Designing a nanobody against bacterial ribosomal protein uL24

The nanobody covers a surface of uL24 built mostly from strands and loops, where exposed aromatic and aliphatic side chains lie among positively charged arginines.

Target sequence: MRTMKIKTGDRVEVLAGKDRGKSGKVIQTFPPERRVVVEGLGRLTRHLRARGNQKGQLVTFWRPVDVSNVALLCPKCGKKTRVGAKTLDTGKRVRVCKKCHETI

Starting nanobody: QVQLQESGGGLVQPGGSLRLSCIASGRIFGDHIDGWFRQVPGKERTFVSGIFSDDGATYYVNSVKGRFTISRDRAKNTVYLQMNSLKPEDTAVYYCAAIPLRDSYDYWGQGTQVTVSS

All structures here, and all verdicts on whether binding rises, falls or holds, are computed rather than measured. Numbering runs sequentially along each chain, without an antibody scheme. Substitutions are always in the binder, and each design is built on the best so far, called the reference.

1. Asp55Val in CDR2 accompanies Pro100Lys, Ser104Asp and Asp106Glu in CDR3. Asp55 forms salt bridges with target Arg35 and Arg63, the Pro100 backbone hydrogen-bonds to target Arg46, and the other two make only glancing contact. Introducing these substitutions raises predicted affinity, and this design becomes the reference. Val55 rests against target Phe30, Glu33, Arg35 and Pro64, while Lys100 keeps the backbone bond. Asp104 and Glu106 both pair with Arg46, and Glu106 also reaches target Leu48 and the Arg49 backbone. Nonpolar packing and charge pairing may both contribute.

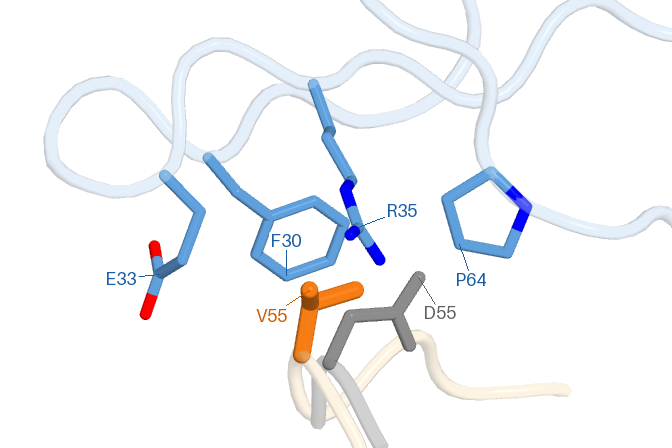
Asp55Val beside target Phe30, Glu33, Arg35 and Pro64, with the old binder laid onto the new pose, the old side chain gray, the new one orange and target residues blue. The close-ups each come from a single predicted structure, whose polar contacts are dashed; only those that persist from model to model count as bonds in the text.

2. Asp54Glu, Val55Tyr, Ile99Leu and Tyr105Thr come together. Asp54 pairs with target Arg35, Val55 covers the target's Phe30 patch, Ile99 contacts target Arg46 and Leu48, and the Tyr105 backbone bonds to Arg46. Applied to the reference, the set disfavors modelled binding. Thr105 keeps its bond, but Glu54 loses the salt bridge, Tyr55 leaves Phe30 while bonding to Arg35, and Leu99 retains only Leu48. Any of these losses could matter.

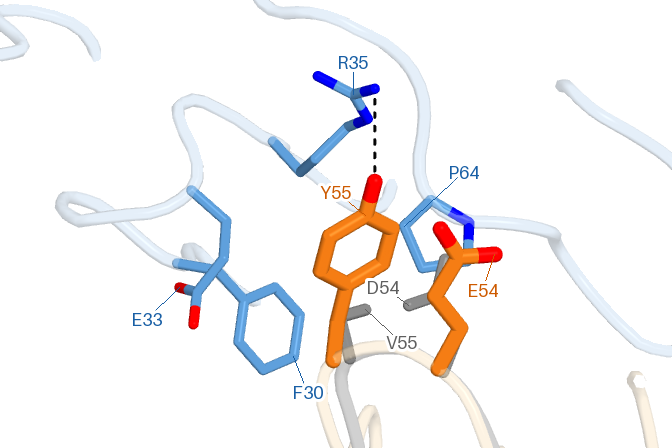
Val55Tyr and Asp54Glu with target Phe30, Glu33, Arg35 and Pro64.

3. Next are Ala57Gly, Asp103Phe, Asp104Ser and Glu106Met. Ala57 sits against target Phe30 and Pro64, Asp103 grazes target Arg46, and the other two acids pair with it. Relative to the reference, the computed association weakens greatly. Gly57 scarcely reaches the target, Phe103 finds no stable partner, and Met106 keeps only the packing on target Leu48. Losing both salt bridges to Arg46 is a plausible cause.

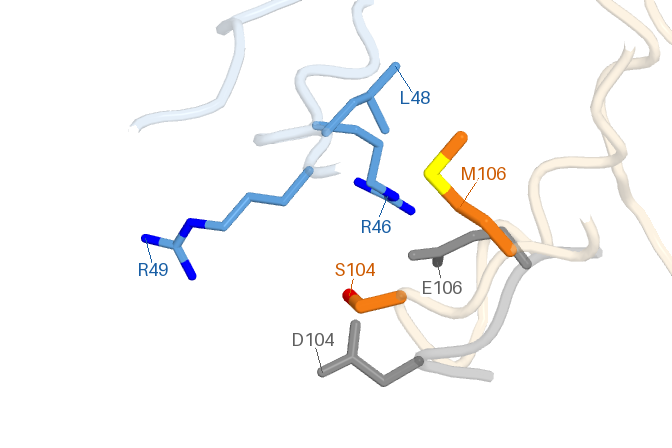
Glu106Met and Asp104Ser with target Arg46, Leu48 and Arg49, the old binder laid onto the new pose.

4. Phe29Pro changes a CDR1 residue with no lasting contact, and Asp103Tyr one that only brushes target Arg46. According to the prediction, the binder is about as good as before at holding the target, and the reference stays. Both new residues remain peripheral, which may explain the tolerance, although binder Glu106 loses its salt bridge.

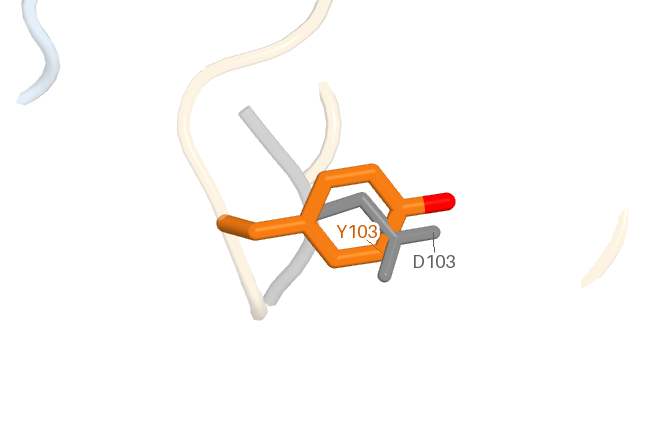
Asp103Tyr, with no target residue near enough to draw.

5. Thr58Leu and Tyr59Leu join Asp103Lys and Asp104Gly. Thr58 hydrogen-bonds to target Gln28, Tyr59 contacts target Phe61 and the Trp62 backbone, and of the two acids only Asp104 pairs with target Arg46. The set is predicted to make a looser binder. The leucines lose the bonds to Gln28 and Trp62, Lys103 has no steady partner, and Gly104 holds Arg46 only through its backbone. The lost polar contacts probably contribute.

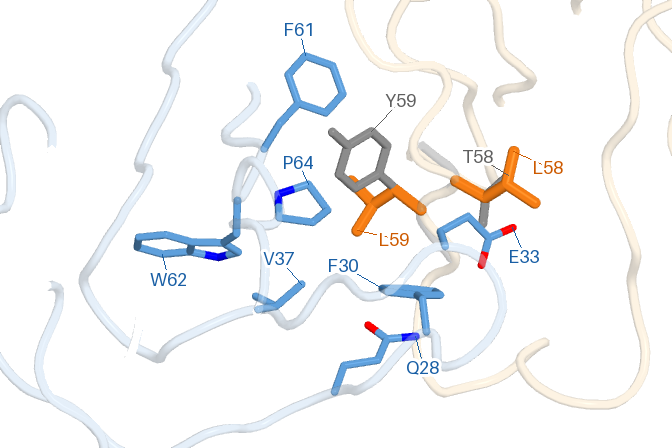
Tyr59Leu and Thr58Leu near target Gln28, Phe30, Phe61 and Trp62, the old binder laid onto the new pose.

6. Ala57His alone replaces the methyl group lying against target Phe30 and Pro64. Introducing it lowers predicted affinity. His57 adds contact with target Val37 and a hydrogen bond to target Gln28, but binder Thr58 loses its backbone bond to that glutamine. The ring may displace its neighbor, so extra contacts need not mean a better fit.

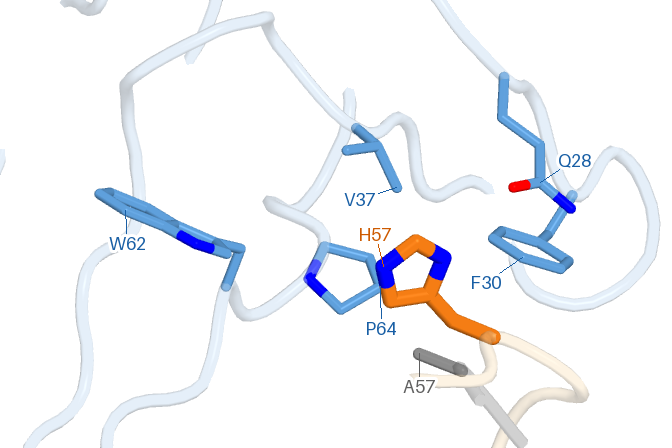
Ala57His among target Gln28, Phe30, Val37, Trp62 and Pro64.

7. Asp54Lys reverses a charge paired with target Arg35, while Tyr59His replaces a ring that touches target Phe61 and bonds to the Trp62 backbone. Applied to the reference, the pair favors modelled binding, and both are carried forward. Lys54 makes no lasting contact, His59 lies against Phe61 and Trp62, and binder Phe52 regains target Leu44. The smaller ring may suit this aromatic patch better.

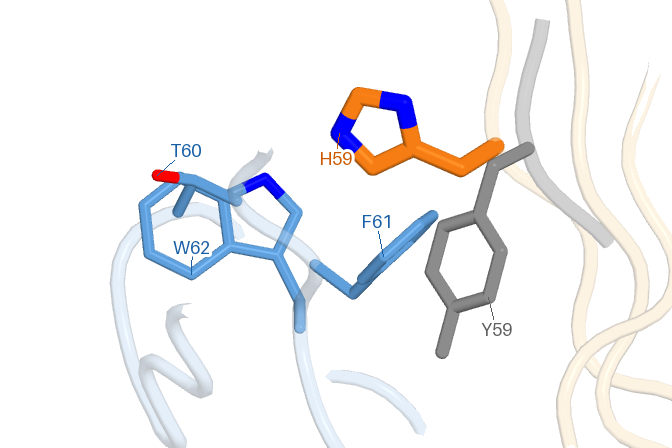
Tyr59His beside target Thr60, Phe61 and Trp62.

8. Phe52Leu, Ala57Lys, Asp104Phe and Glu106Gln span CDR2 and CDR3. Phe52 nestles among target Leu44, Phe61, Trp62 and Pro64, Ala57 meets target Phe30 and Pro64, and both acids pair with target Arg46. Relative to the reference, the predicted association is far weaker. No reliable arrangement of the complex emerges, so new contacts cannot explain the result.

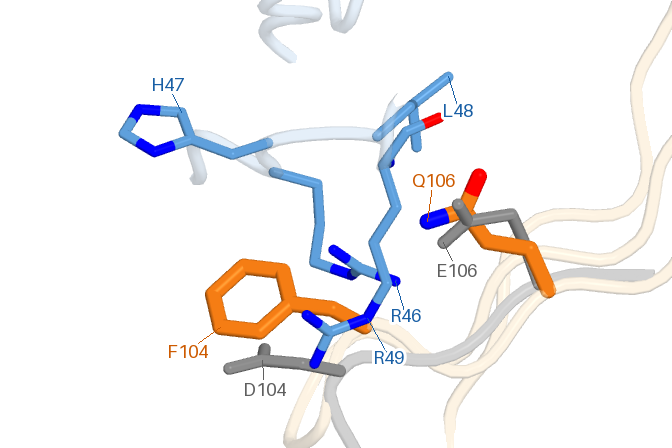
Glu106Gln and Asp104Phe with target Arg46, His47, Leu48 and Arg49, the variant laid onto the earlier design's pose.

9. Phe52Tyr adds a hydroxyl to the ring beside target Phe61 and Trp62, and Gly56Thr enlarges a residue that skims target Gln28 and Phe30. According to the prediction, the binder becomes much worse at holding the target. Its placement is too uncertain to assign contacts. A buried hydroxyl or a strained loop are possible causes.

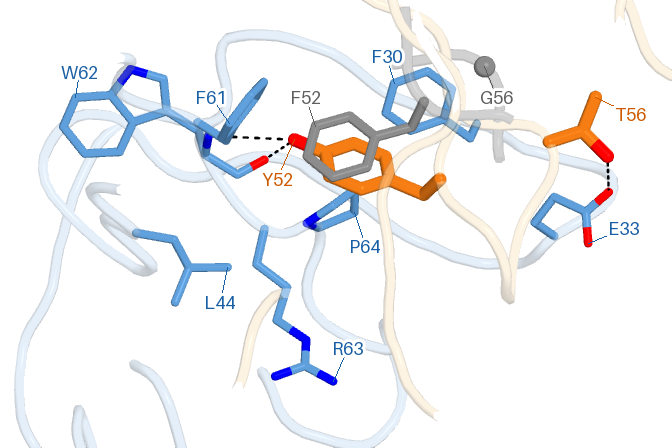
Phe52Tyr and Gly56Thr near target Phe30, Leu44, Phe61, Trp62 and Pro64.

10. His59Tyr restores the original residue where histidine touches target Phe61 and Trp62. It is expected to make a looser binder. Tyr59 has the same partners, so the contacts offer no explanation, but this isolated reversal supports a contribution from histidine in design 7.

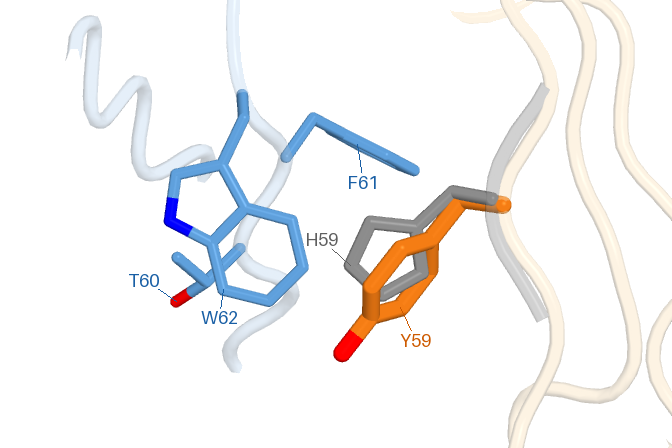
His59Tyr beside target Thr60, Phe61 and Trp62.

11. Ala57Phe enlarges the side chain facing target Phe30 and Pro64, and Lys100Pro alters a residue whose backbone bonds to target Arg46. Introducing both sharply lowers predicted affinity. Pro100 keeps that bond. Phe57 spreads onto target Gln28, Val37 and Trp62, while binder Thr58 loses its backbone bond to Gln28. The resemblance to design 6 suggests crowding, though proline may share the blame.

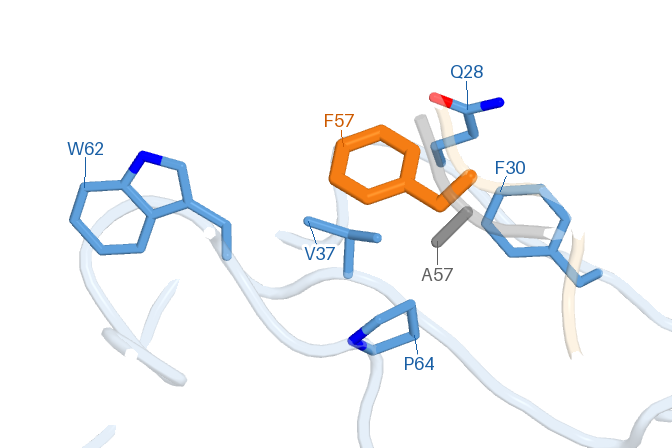
Ala57Phe among target Gln28, Phe30, Val37, Trp62 and Pro64.

12. Ile99Pro replaces a branched side chain resting on target Arg46 and Leu48. Applied to the reference, it disfavors computed binding. Pro99 has no stable contact, and binder Phe37 loses target Gln57 and Val59. A new salt bridge from binder Asp103 to Arg46 apparently cannot make up for the lost packing.

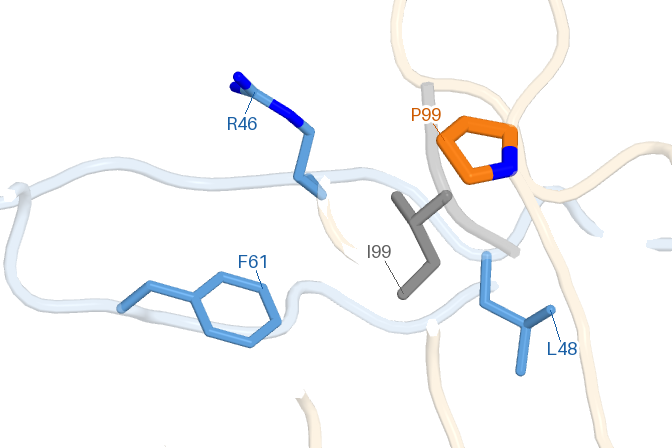
Ile99Pro with target Arg46, Leu48 and Phe61.

13. Ile33Leu changes a CDR1 contact with target Phe61, and Asp104Trp replaces a residue that engages target Arg46 and Arg49. Relative to the reference, the modelled association weakens greatly. The binder docks differently, with Leu33 on target Phe30 and Trp104 on target Leu44, Phe61, Arg63 and Pro64. Trading an acid for a large ring may draw CDR3 toward the nonpolar patch, though neither substitution is tested alone.

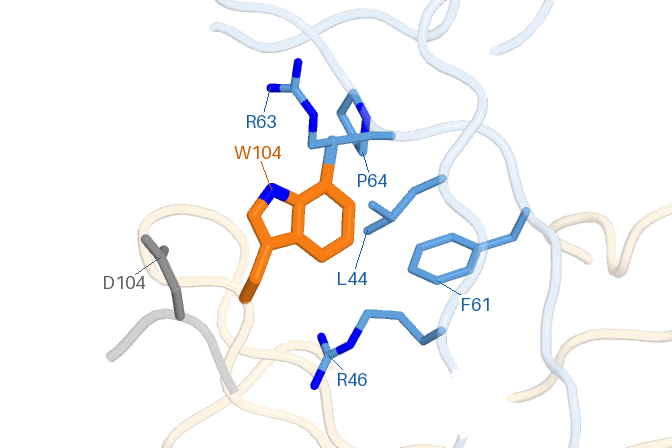
Asp104Trp with target Leu44, Arg46, Phe61, Arg63 and Pro64, the old binder laid onto the new pose.

14. Phe52Leu, Gly56Ala, Thr58Ser and Lys100Tyr are combined. Phe52 fills the patch around target Phe61, Gly56 skims the surface, Thr58 bonds to target Gln28, and the Lys100 backbone bonds to target Arg46. According to the prediction, the binder holds the target far less well. Leu52 loses target Leu44 and Trp62, Ser58 keeps only its backbone bond, and binder Asp104 loses its salt bridge. Contacts at 56 and 100 are unchanged. Poorer filling at 52 is one likely contributor.

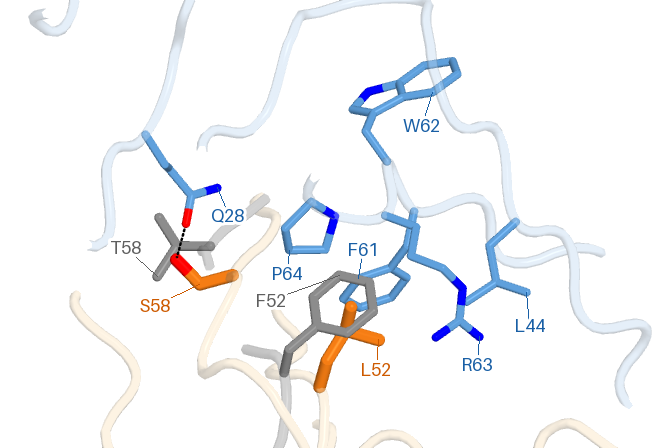
Phe52Leu and Thr58Ser near target Gln28, Leu44, Phe61, Trp62 and Pro64.

15. Val55Trp replaces the compact side chain touching target Phe30, Arg35 and Pro64. It is predicted to make a much looser binder. Trp55 keeps Arg35 and Pro64 and reaches target Glu33, but loses Phe30, as tyrosine does in design 2. Large rings seem unable to settle where valine does.

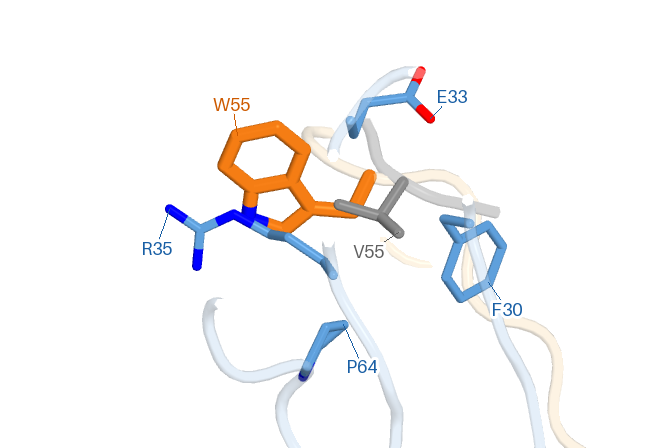
Val55Trp with target Phe30, Glu33, Arg35 and Pro64.

16. Glu106Gln neutralizes a residue that pairs with target Arg46, lies on Leu48 and bonds to the Arg49 backbone. Introducing it lowers predicted affinity. Gln106 bonds to the backbone of target His47 and Arg49, but loses the salt bridge and the packing. Because the two side chains are similar in size, charge is the likely difference.

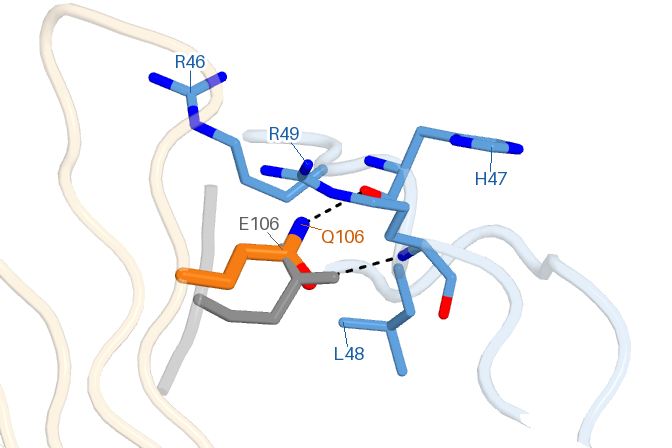
Glu106Gln with target Arg46, His47, Leu48 and Arg49.

17. His59Asn puts a small amide in place of the ring against target Phe61 and Trp62. Applied to the reference, it favors modelled binding and is kept. Asn59 gives up Phe61 but stays against Trp62 and hydrogen-bonds to its backbone. Tyrosine makes such a bond in design 1, so the advantage may lie in making it with a compact side chain.

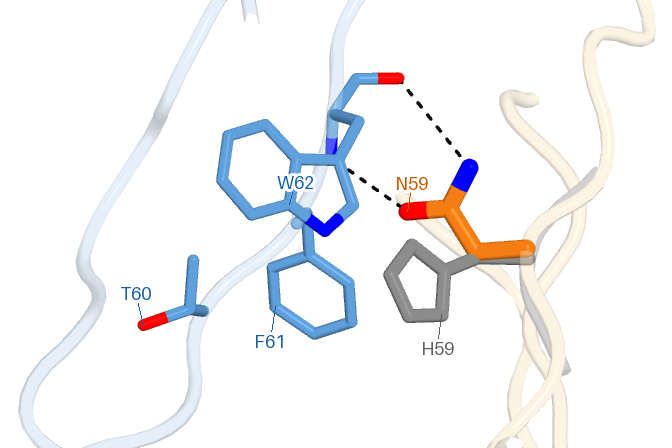
His59Asn beside target Thr60, Phe61 and Trp62.

Design 17 is the best overall, carrying Asp54Lys, Asp55Val, Tyr59Asn, Pro100Lys, Ser104Asp and Asp106Glu. It is predicted to bind far better than the starting nanobody, with moderate confidence in the modelled interface.

Final nanobody: QVQLQESGGGLVQPGGSLRLSCIASGRIFGDHIDGWFRQVPGKERTFVSGIFSKVGATNYVNSVKGRFTISRDRAKNTVYLQMNSLKPEDTAVYYCAAIKLRDDYEYWGQGTQVTVSS

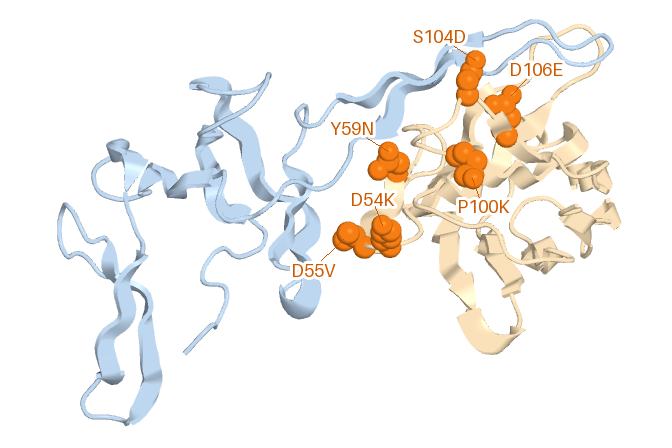
The whole final complex, with the target pale blue, the binder pale orange and side chains that differ from the start as orange spheres.

In CDR2, the predictions favor a close fit to the target's nonpolar patch around Phe30, Phe61, Trp62 and Pro64. The binder supplies phenylalanine at 52, compact valine and alanine at 55 and 57, Thr58 bonded to target Gln28, and a small hydrogen-bonding side chain at 59. In CDR3, they favor isoleucine at 99 against target Arg46 and Leu48, and acids at 104 and 106 facing Arg46. Single substitutions support the choices at 55, 57, 59, 99 and 106, while the others rest on combined changes.

Binder Ile33 and the unvaried framework residues Phe37, Phe47 and Trp108 complete the packing over target Leu48, Val59 and Phe61. The predictions argue against large rings at 55 or 57, proline at 99 and loss of charge at 106, and less directly against replacing Phe52 or Asp104.